A lone lysine stands next to a pair of isoleucines on this heme-binding protein from Bacteroidota, a positive charge at the edge of an oily patch. Nearby lies a cluster of leucines, and an 82-residue minibinder was modelled across both. Every structure and outcome here was computed, and none rests on a binding measurement.

The target sequence: MLLKKFSISLALAKQIAEKAEAEAVKQNLAVCIAVVNDAGRLVYFLKMDDSTNASGDIAIAKAQHAVNYRRDTRYHEEFLKQGQLRVLALPNTLSIEGGVQLVYDSKLIGAIGVSGAAAADDGRIATAGATFLSAIKGKE

The starting binder: MSDKSLALLQAFQMSKNDKEFAAAFKQFAKQFIESDDGDIDVLQAALDFVESRKKQGLIDSDYYKLAKIILRALIKKKAKKQ

Here is the predicted structure of the unmutated complex.
Amino acid sequence: MLLKKFSISLALAKQIAEKAEAEAVKQNLAVCIAVVNDAGRLVYFLKMDDSTNASGDIAIAKAQHAVNYRRDTRYHEEFLKQGQLRVLALPNTLSIEGGVQLVYDSKLIGAIGVSGAAAADDGRIATAGATFLSAIKGKE
Amino acid sequence: MSDKSLALLQAFQMSKNDKEFAAAFKQFAKQFIESDDGDIDVLQAALDFVESRKKQGLIDSDYYKLAKIILRALIKKKAKKQ
């Protein structure tokens, strides 16, 4: 038997990244934005001109964390803040806010990762991108 | 003070960029999680180093926050056992 899976397209990834970029611009912040598919492979990346080079790698890692663990990166950040240090034994994580799952019709189709501002701002920017999926779902 | 925890602190303090910092910090933190055999003063020195690097602009804010969260949790856990 075969599995049916939804995976984010390039076109949708671009639209999500543009919504996140618009939020960053509105807040006068410079970030990197990465969108990965359901397998954690990079589909789309943008770097705002004033963002740091390290933010690119971190944005990708946050997106990969979110899709691979099926939890926003903030989830694991909270566990570390509570002293649950076994989170550090989990492979390939970046447990700081800014990685957000992309869910369509209850299916994980990818993730968005944002880095370059404060973690809470990164999270807000990522969520602005992810909210685009809710708008599409409401029109279908 | 164990020689292993000091050696890992020294390696962590010698990191030159964000990639070296992340790798060295992971090994340093792992020692305290797995062995429970480090000195709280070593953890405090690591925290002071991380704070100094942030003030100098030599560490990305996400790596700084992650290291600080982990170090504070390790210090708190170690203090309860003493």
């Amino acid at each position: 038997m075969l599995l049916k899976k939804f995976s984010i397209s390039l076109a949708l990834a671009k639209q999500i990244a543009e919504k996140a970029e618009a939020e960053a611009v509105k807040q006068n912040l410079a970030v990197c934005i990465a969108v990965v598919n359901d397998a954690g492979r990079l589909v789309y990346f943008l770097k705002m001109d004033d963002s740091t080079n390290a933010s690119g790698d971190i944005a990708i890692a946050k997106a990969q964390h979110a899709v691979n663990y099926r939890r926003d990166t903030r989830y694991h950040e909270e566990f570390l803040k509570q002293g649950q240090l076994r989170v550090l034994a989990l492979p390939n994580t970046l447990s700081i806010e800014g990685g957000v799952q992309l869910v369509y019709d209850s299916k994980l189709i990818g993730a968005i990762g944002v880095s370059g501002a404060a973690a809470a701002d990164d999270g807000r920017i990522a969520t602005a991108g992810a909210t685009f999926l809710s708008a599409i779902k409401g029109k279908e | 003070m164990s020689d292993k925890s000091l050696a890992l602190l020294q390696a962590f303090q010698m990191s030159k960029n964000d990639k070296e910092f992340a790798a060295a910090f992971k090994q340093f933190a792992k020692q305290f999680i797995e062995s429970d055999d480090g000195d709280i003063d070593v953890l405090q020195a690591a925290l002071d180093f991380v704070e100094s690097r942030k003030k100098q602009g030599l560490i990305d804010s996400d790596y700084y926050k992650l290291a600080k969260i982990i170090l504070r949790a390790l210090i708190k856990k170690k203090a309860k056992k003493q």

That lysine is the target's K62. In the starting model it formed a salt bridge with the binder's D62, which also hydrogen-bonded to the target's S115 and lay against its I58 and I96. The rest of the binder's fourth helix ran toward the target's L80, L85 and L88, while the second helix reached L88 from alongside. Each mutant was made from the best binder so far, the parent sequence, and compared with it.

The first mutant paired D62→I with K65→S in the fourth helix, and was predicted to bind far worse. It could not be placed reliably on the target. Isoleucine cannot keep aspartate's bonds to the target's K62 and S115, and serine has little of the reach that laid lysine against the target's I96 and A119. Either change could have been responsible.

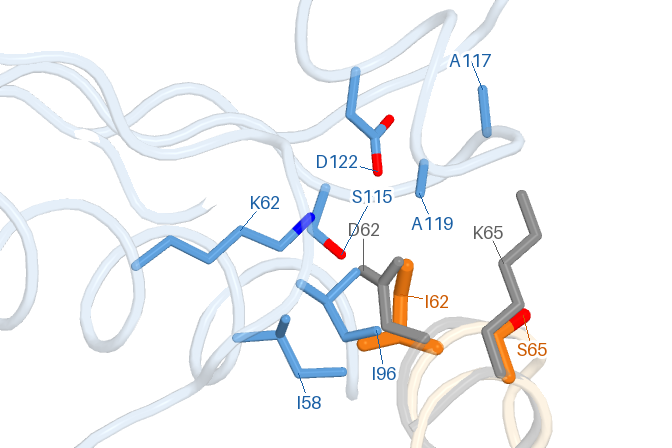
D62→I and K65→S near the target's I58, K62, I96 and S115, with old side chains gray, new ones orange and target residues blue. The close-ups each come from a single predicted structure, whose polar contacts are dashed; some don't hold up in repeat predictions, and the text doesn't count them.

D60→V with I70→L gave a predicted loss, again without a dependable model of the complex. The binder's D60 had sat in a loop against the target's A54 and I58, and its I70 against the target's L88. Valine removed a polar group and leucine shifted a branch point, but their effects could not be separated.

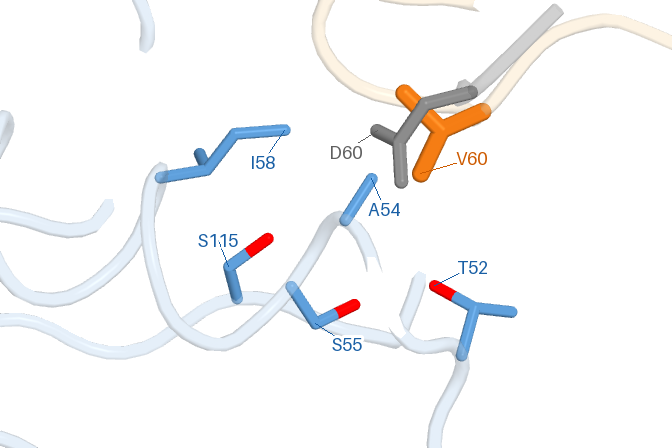
D60→V beside the target's A54, S55 and I58.

For A73→V alone, the predicted effect was positive. Alanine, in the fourth helix, had touched the target's L85, and valine reached G83 as well. The binder's K77 also gained contact with G83, including a hydrogen bond to its backbone. A little more hydrocarbon probably seated this end of the helix better, and V73 joined the parent sequence.

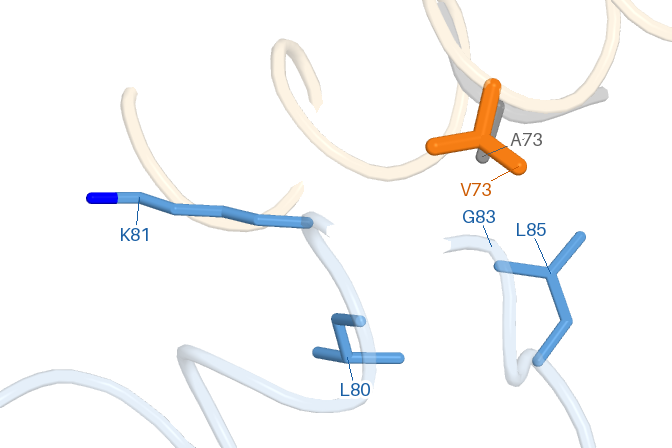
A73→V near the target's G83 and L85.

Combining D60→E and I69→K brought a large predicted loss. The binding geometry became uncertain. The binder's I69 had rested against the target's L80 and K81, so a lysine there would put charge beside both a leucine and another positive side chain. That seems unfavorable, though the longer acid at position 60 may have contributed.

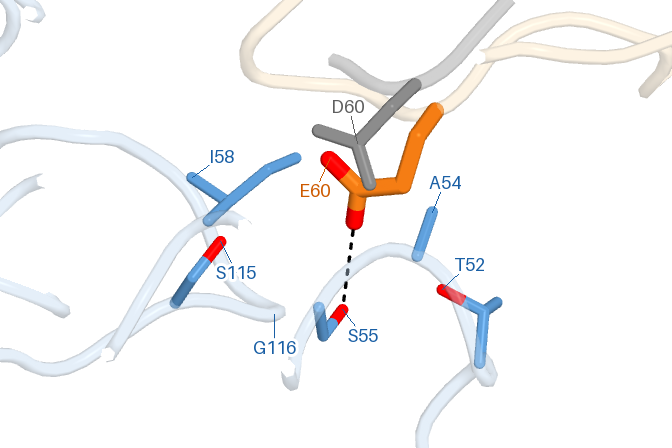
D60→E near the target's A54, S55, I58 and S115.

A mutant carrying L66→Q and K77→Y was also predicted to bind much worse. No trustworthy arrangement emerged. Glutamine put a polar amide where the binder's leucine had met the target's I96, while tyrosine replaced the flexible lysine that bonded to the backbone of the target's G83.

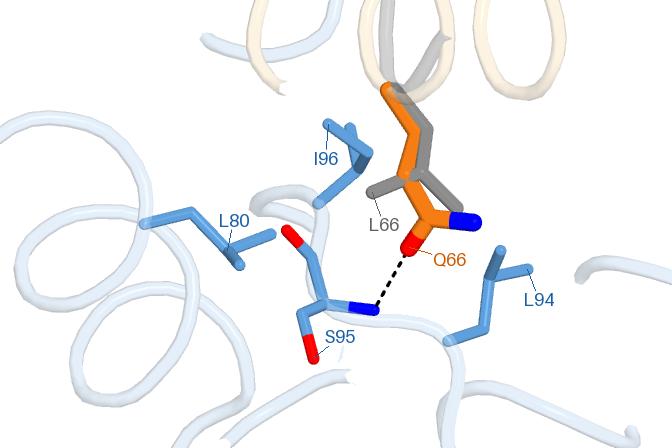
L66→Q among the target's L80, L94 and I96.

K30→L and Y63→N together produced a predicted gain. In the second helix, lysine had only grazed the target's L88, whereas leucine settled against L88 and A89, a natural match for those nonpolar side chains. Asparagine gave up most of tyrosine's contact with the target's I58 and L94, and the binder's V73 slipped away from G83. The new contacts make L30 the likelier source of the gain, but it was not tested alone. Both changes were kept.

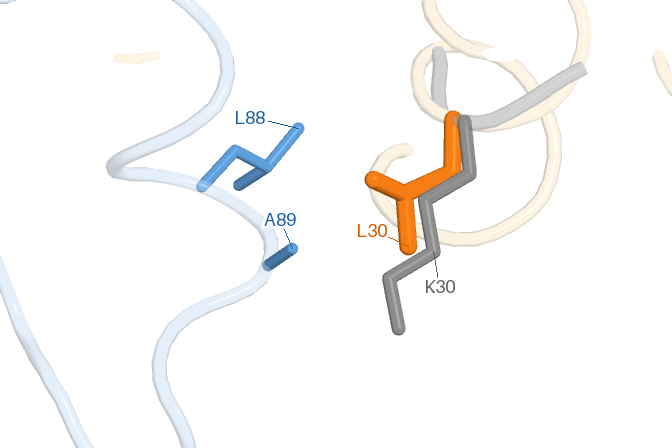
K30→L beside the target's L88 and A89.

With D62→Y and K77→L, the predicted effect was strongly negative. The model gave no clear placement for the binder. A bulky ring replaced the small acid that bonded to the target's K62 and S115, and leucine has no side-chain donor to offer the backbone of the target's G83.

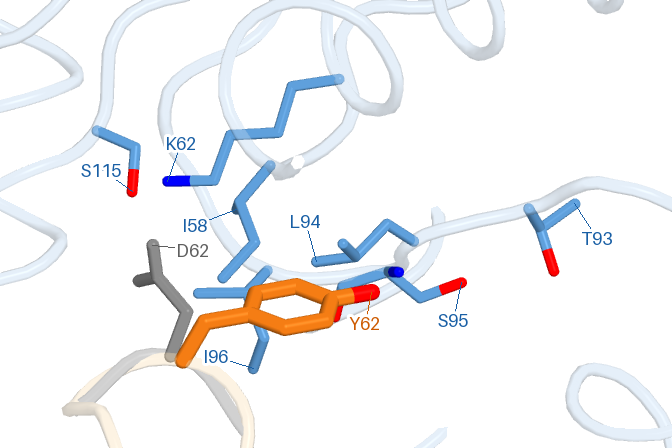
D62→Y, laid onto the earlier design's pose, near the target's I58, K62, I96 and S115.

Next came N63→T with L74→W, predicted to bind far worse. This complex, too, was unresolved. The binder's N63 had hardly met the target, while its L74 lay against the target's L85. Tryptophan may have been too large there, although threonine, a poor helix former, could also have hurt.

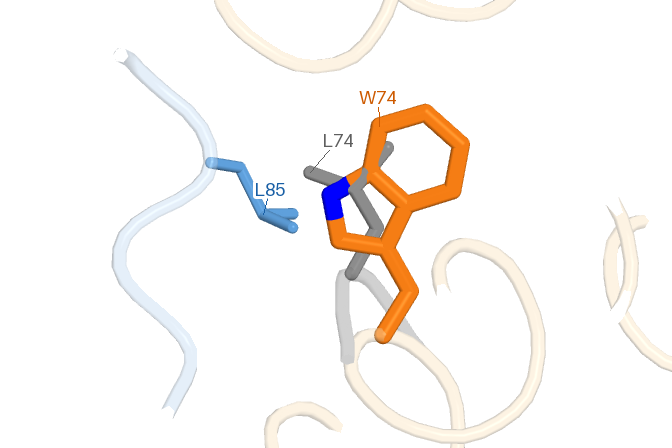
L74→W next to the target's L85.

Two phenylalanines, K26→F and L66→F, led to a large predicted loss. The binder's K26, in the second helix, had leaned on the target's L88, and its L66 on I96. Rigid rings might fit these spots less well than aliphatic chains, but without a credible complex that remained a guess.

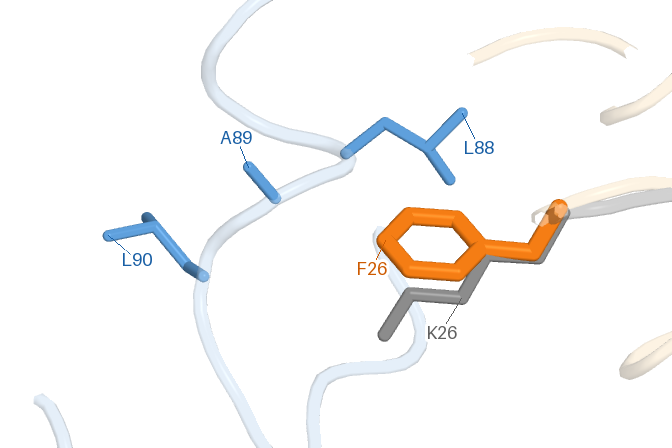
K26→F, laid onto the earlier design's pose, near the target's L88, A89 and L90.

The mutant with S61→R and K77→Q was predicted to bind better. At the start of the fourth helix, arginine lay against the target's A117, which serine had scarcely reached. Glutamine lost lysine's broader contact with the target's G83 but kept the backbone hydrogen bond, so that bond needed no positive charge. Both changes entered the parent sequence, their separate shares unknown.

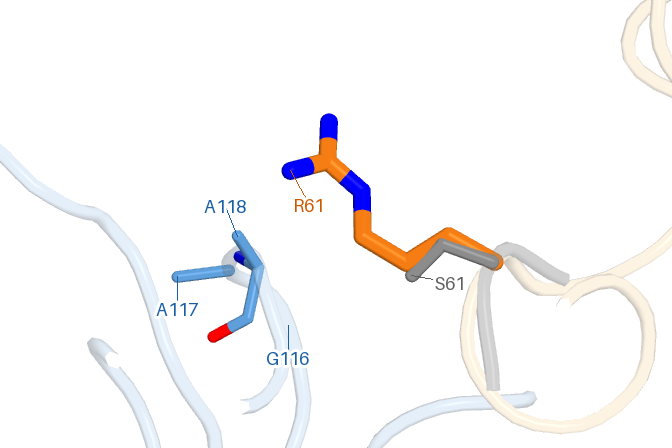
S61→R beside the target's G116, A117 and A118.

K26→V plus D62→M had a strongly negative predicted effect. No reliable complex was found. Valine shortened the side chain that had reached the target's L88, and methionine, though flexible, is a poor substitute for aspartate's bonds to the target's K62 and S115.

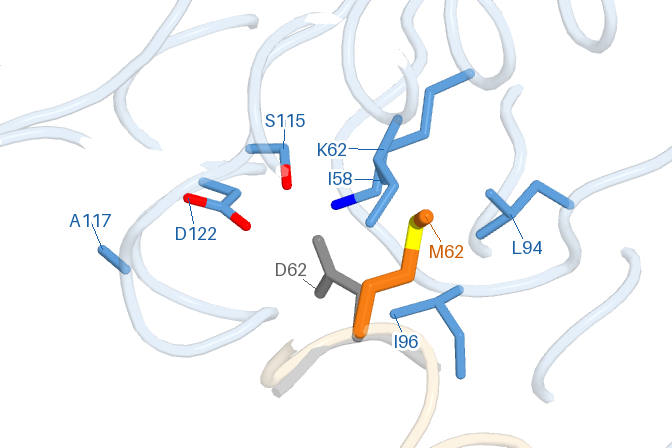
D62→M, laid onto the earlier design's pose, near the target's I58, K62, I96 and S115.

A large predicted loss followed N63→E with I70→L. Glutamate only brushed the target's I58 and L94, as asparagine had, and leucine kept contact with the target's L88 while adding L80. The contacts did not explain the result, although both mutants containing L70 had now fared poorly.

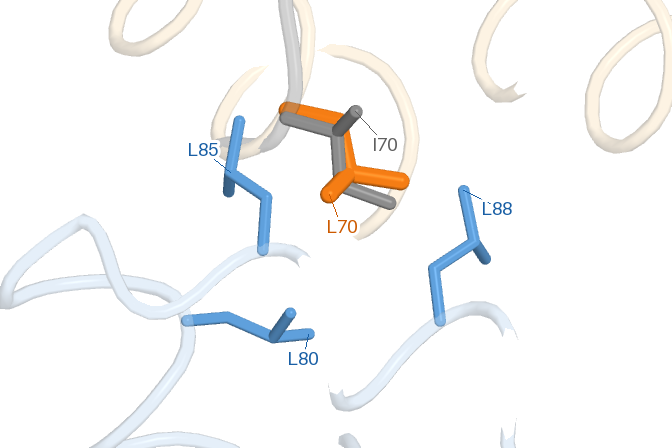
I70→L among the target's L80, L85 and L88.

For D60→H with I70→V, the model predicted a gain. Histidine kept aspartate's contacts with the target's A54 and I58 and its hydrogen bond to S55, lay more closely against S55, and added a bond to S115. A ring with polar nitrogens plausibly suits this mix of serines and hydrocarbon. Valine touched the target's L80 as well as L88, but so had leucine, so that contact alone is a weak explanation. Both changes were carried forward, despite lost contacts between the binder's D18 and the target's A54, and some looser packing of the binder's D62 against the target's K62.

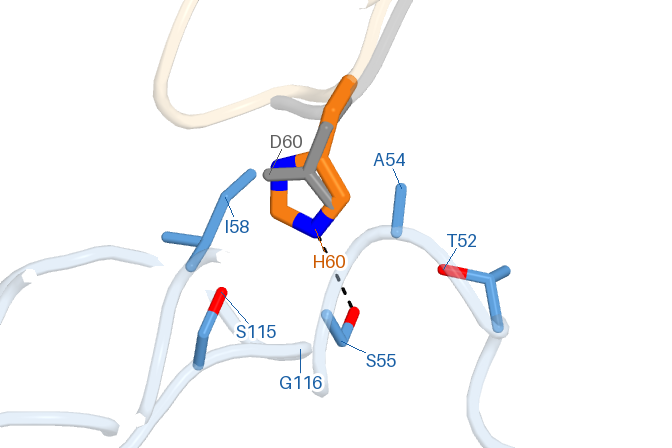
D60→H near the target's A54, S55, I58 and S115.

A29→L and L66→H made a mutant predicted to bind far worse. In the second helix, the new leucine reached the target's L88, but the binder's K26 and L30 lost their hold on it, and L30 also left A89. Histidine still touched the target's I96, now setting a polar ring against hydrocarbon. Crowding or that mismatch may have outweighed the contact that the binder's V73 regained with G83.

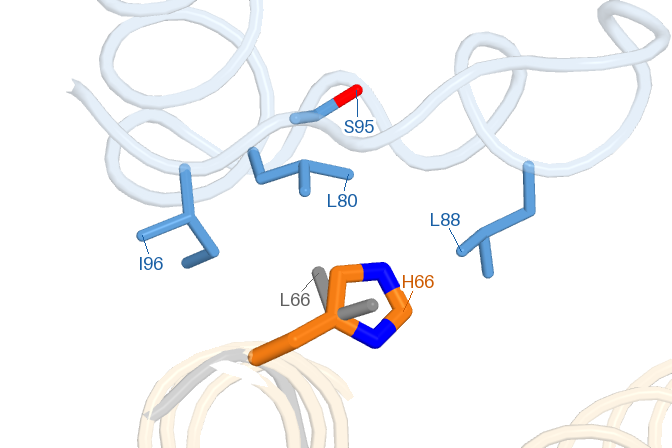
L66→H near the target's L80, L88 and I96.

On its own, I33→F had a negative predicted effect. Isoleucine, in the second helix, had bridged the target's L85 and L88, whereas phenylalanine met L85 and R86. Trading a leucine neighbor for an arginine probably made for a poorer nonpolar fit.

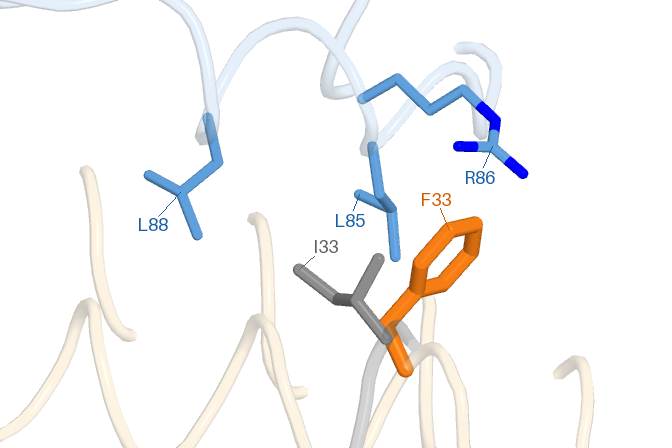
I33→F beside the target's L85, R86 and L88.

The single change D62→N left predicted binding about the same. Asparagine stayed against the target's I58 and I96, kept the hydrogen bond to S115, and replaced the salt bridge to K62 with a hydrogen bond. It also removed a negative charge near the target's D122, which may have offset the lost attraction. A small polar group seemed to matter more than charge here. The parent sequence retained D62.

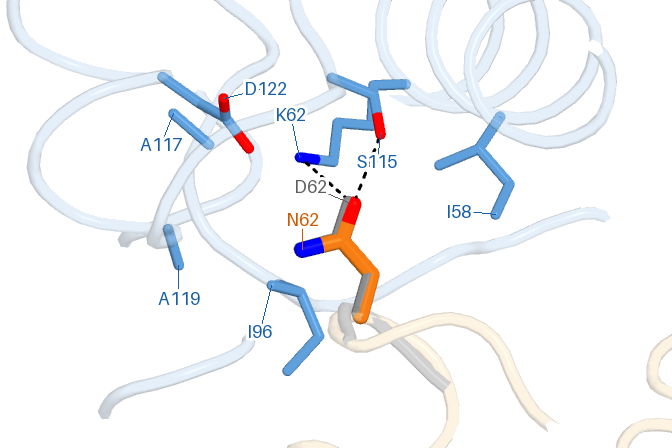
D62→N near the target's K62, S115 and D122.

A29→V made no real difference to predicted binding. Valine met the target's L88 more fully than alanine had, and the binder's V70 and V73 picked up L85 and G83 respectively, but its I33 lost L88. The contacts seem to have been merely redistributed, and A29 stayed.

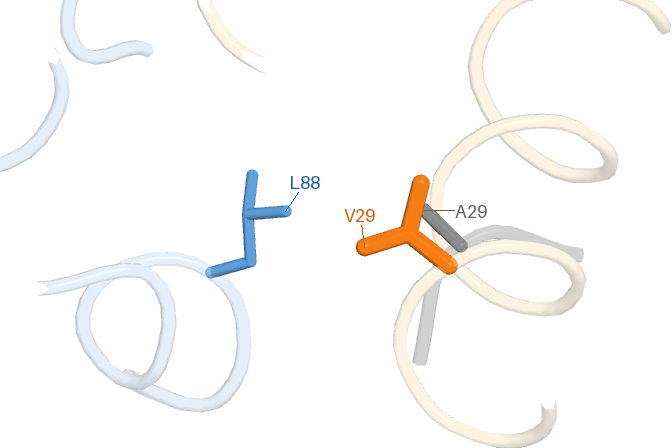
A29→V next to the target's L88.

H60→F with V73→L was predicted to bind much worse. Phenylalanine touched the target's T52, A54 and I58 but could not hydrogen-bond to S55 or S115. Leucine kept valine's contacts with the target's K81 and L85, yet the binder's I69 lost E77, V70 lost L80, and Q77 lost its bond to G83, suggesting a shifted helix. New bonds from the binder's K26 to the target's backbone at L88 and L90 evidently did not compensate.

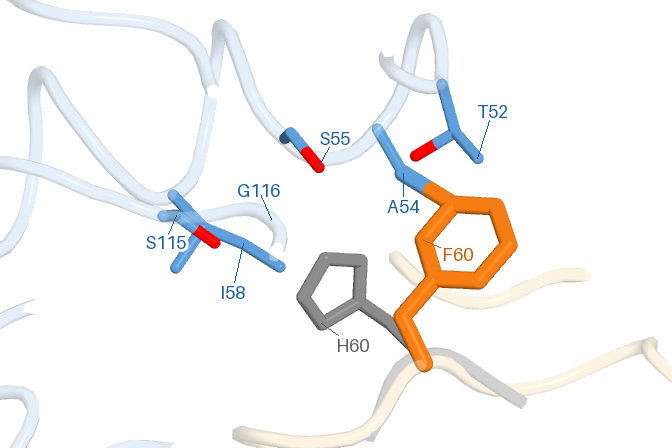
H60→F near the target's T52, A54, S55, I58 and S115.

H60→D together with K65→W gave a predicted loss. Restoring aspartate preserved the hydrogen bond to the target's S55 but gave up the one to S115. Tryptophan still touched the target's I96, but lost A119 and exchanged lysine's salt bridge with the target's E77 for a hydrogen bond. Relief from the like charge of the target's K81, and a few contacts gained elsewhere, were apparently not enough.

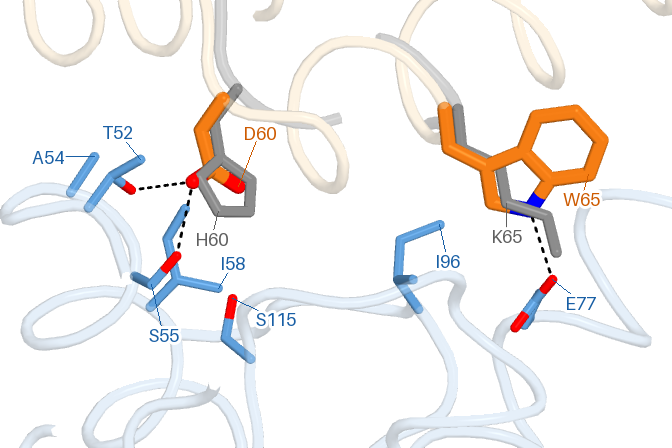
H60→D and K65→W near the target's S55, E77, I96 and S115.

The best design overall carried K30→L, D60→H, S61→R, Y63→N, I70→V, A73→V and K77→Q. It was predicted to bind far better than the starting binder, with a confidently modelled interface.

Its sequence: MSDKSLALLQAFQMSKNDKEFAAAFKQFALQFIESDDGDIDVLQAALDFVESRKKQGLIHRDNYKLAKIVLRVLIKQKAKKQ

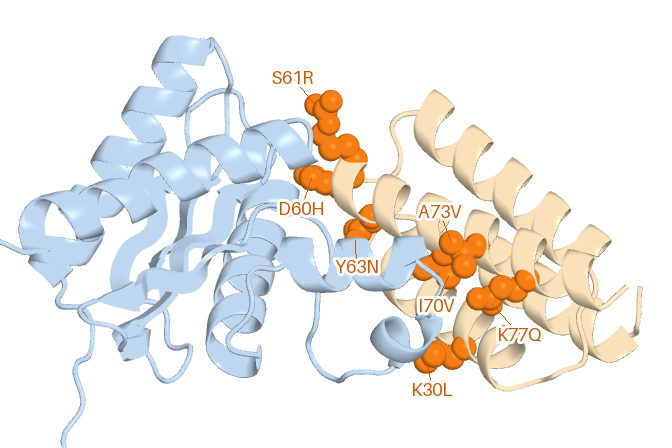
The whole final complex, with the target pale blue, the binder pale orange and side chains that differ from the start shown as orange spheres.

The predictions favored modest aliphatic side chains over the target's leucines and I96: the binder's L30, I33, L66, I69, V70, V73 and L74, with K26 also leaning on L88. Valine at 73 was the only gain traced to a single change, and phenylalanine at 33 the only such loss. Rings at 26, 66 or 74, polar residues at 66 or 69, and leucine at 70 or 73 all appeared in predicted losses, though always alongside another change.

Around that nonpolar core, the models favored well-placed polar groups: histidine at binder position 60 for the target's S55 and S115, aspartate or asparagine at 62 for its K62 and S115, lysine at 65 for its E77, and a donor such as glutamine or lysine at 77 for the backbone of its G83. Arginine at 61 added contact with the target's A117. The predictions argue against trading the hydrogen-bonding groups for nonpolar or bulky side chains, most consistently at position 62.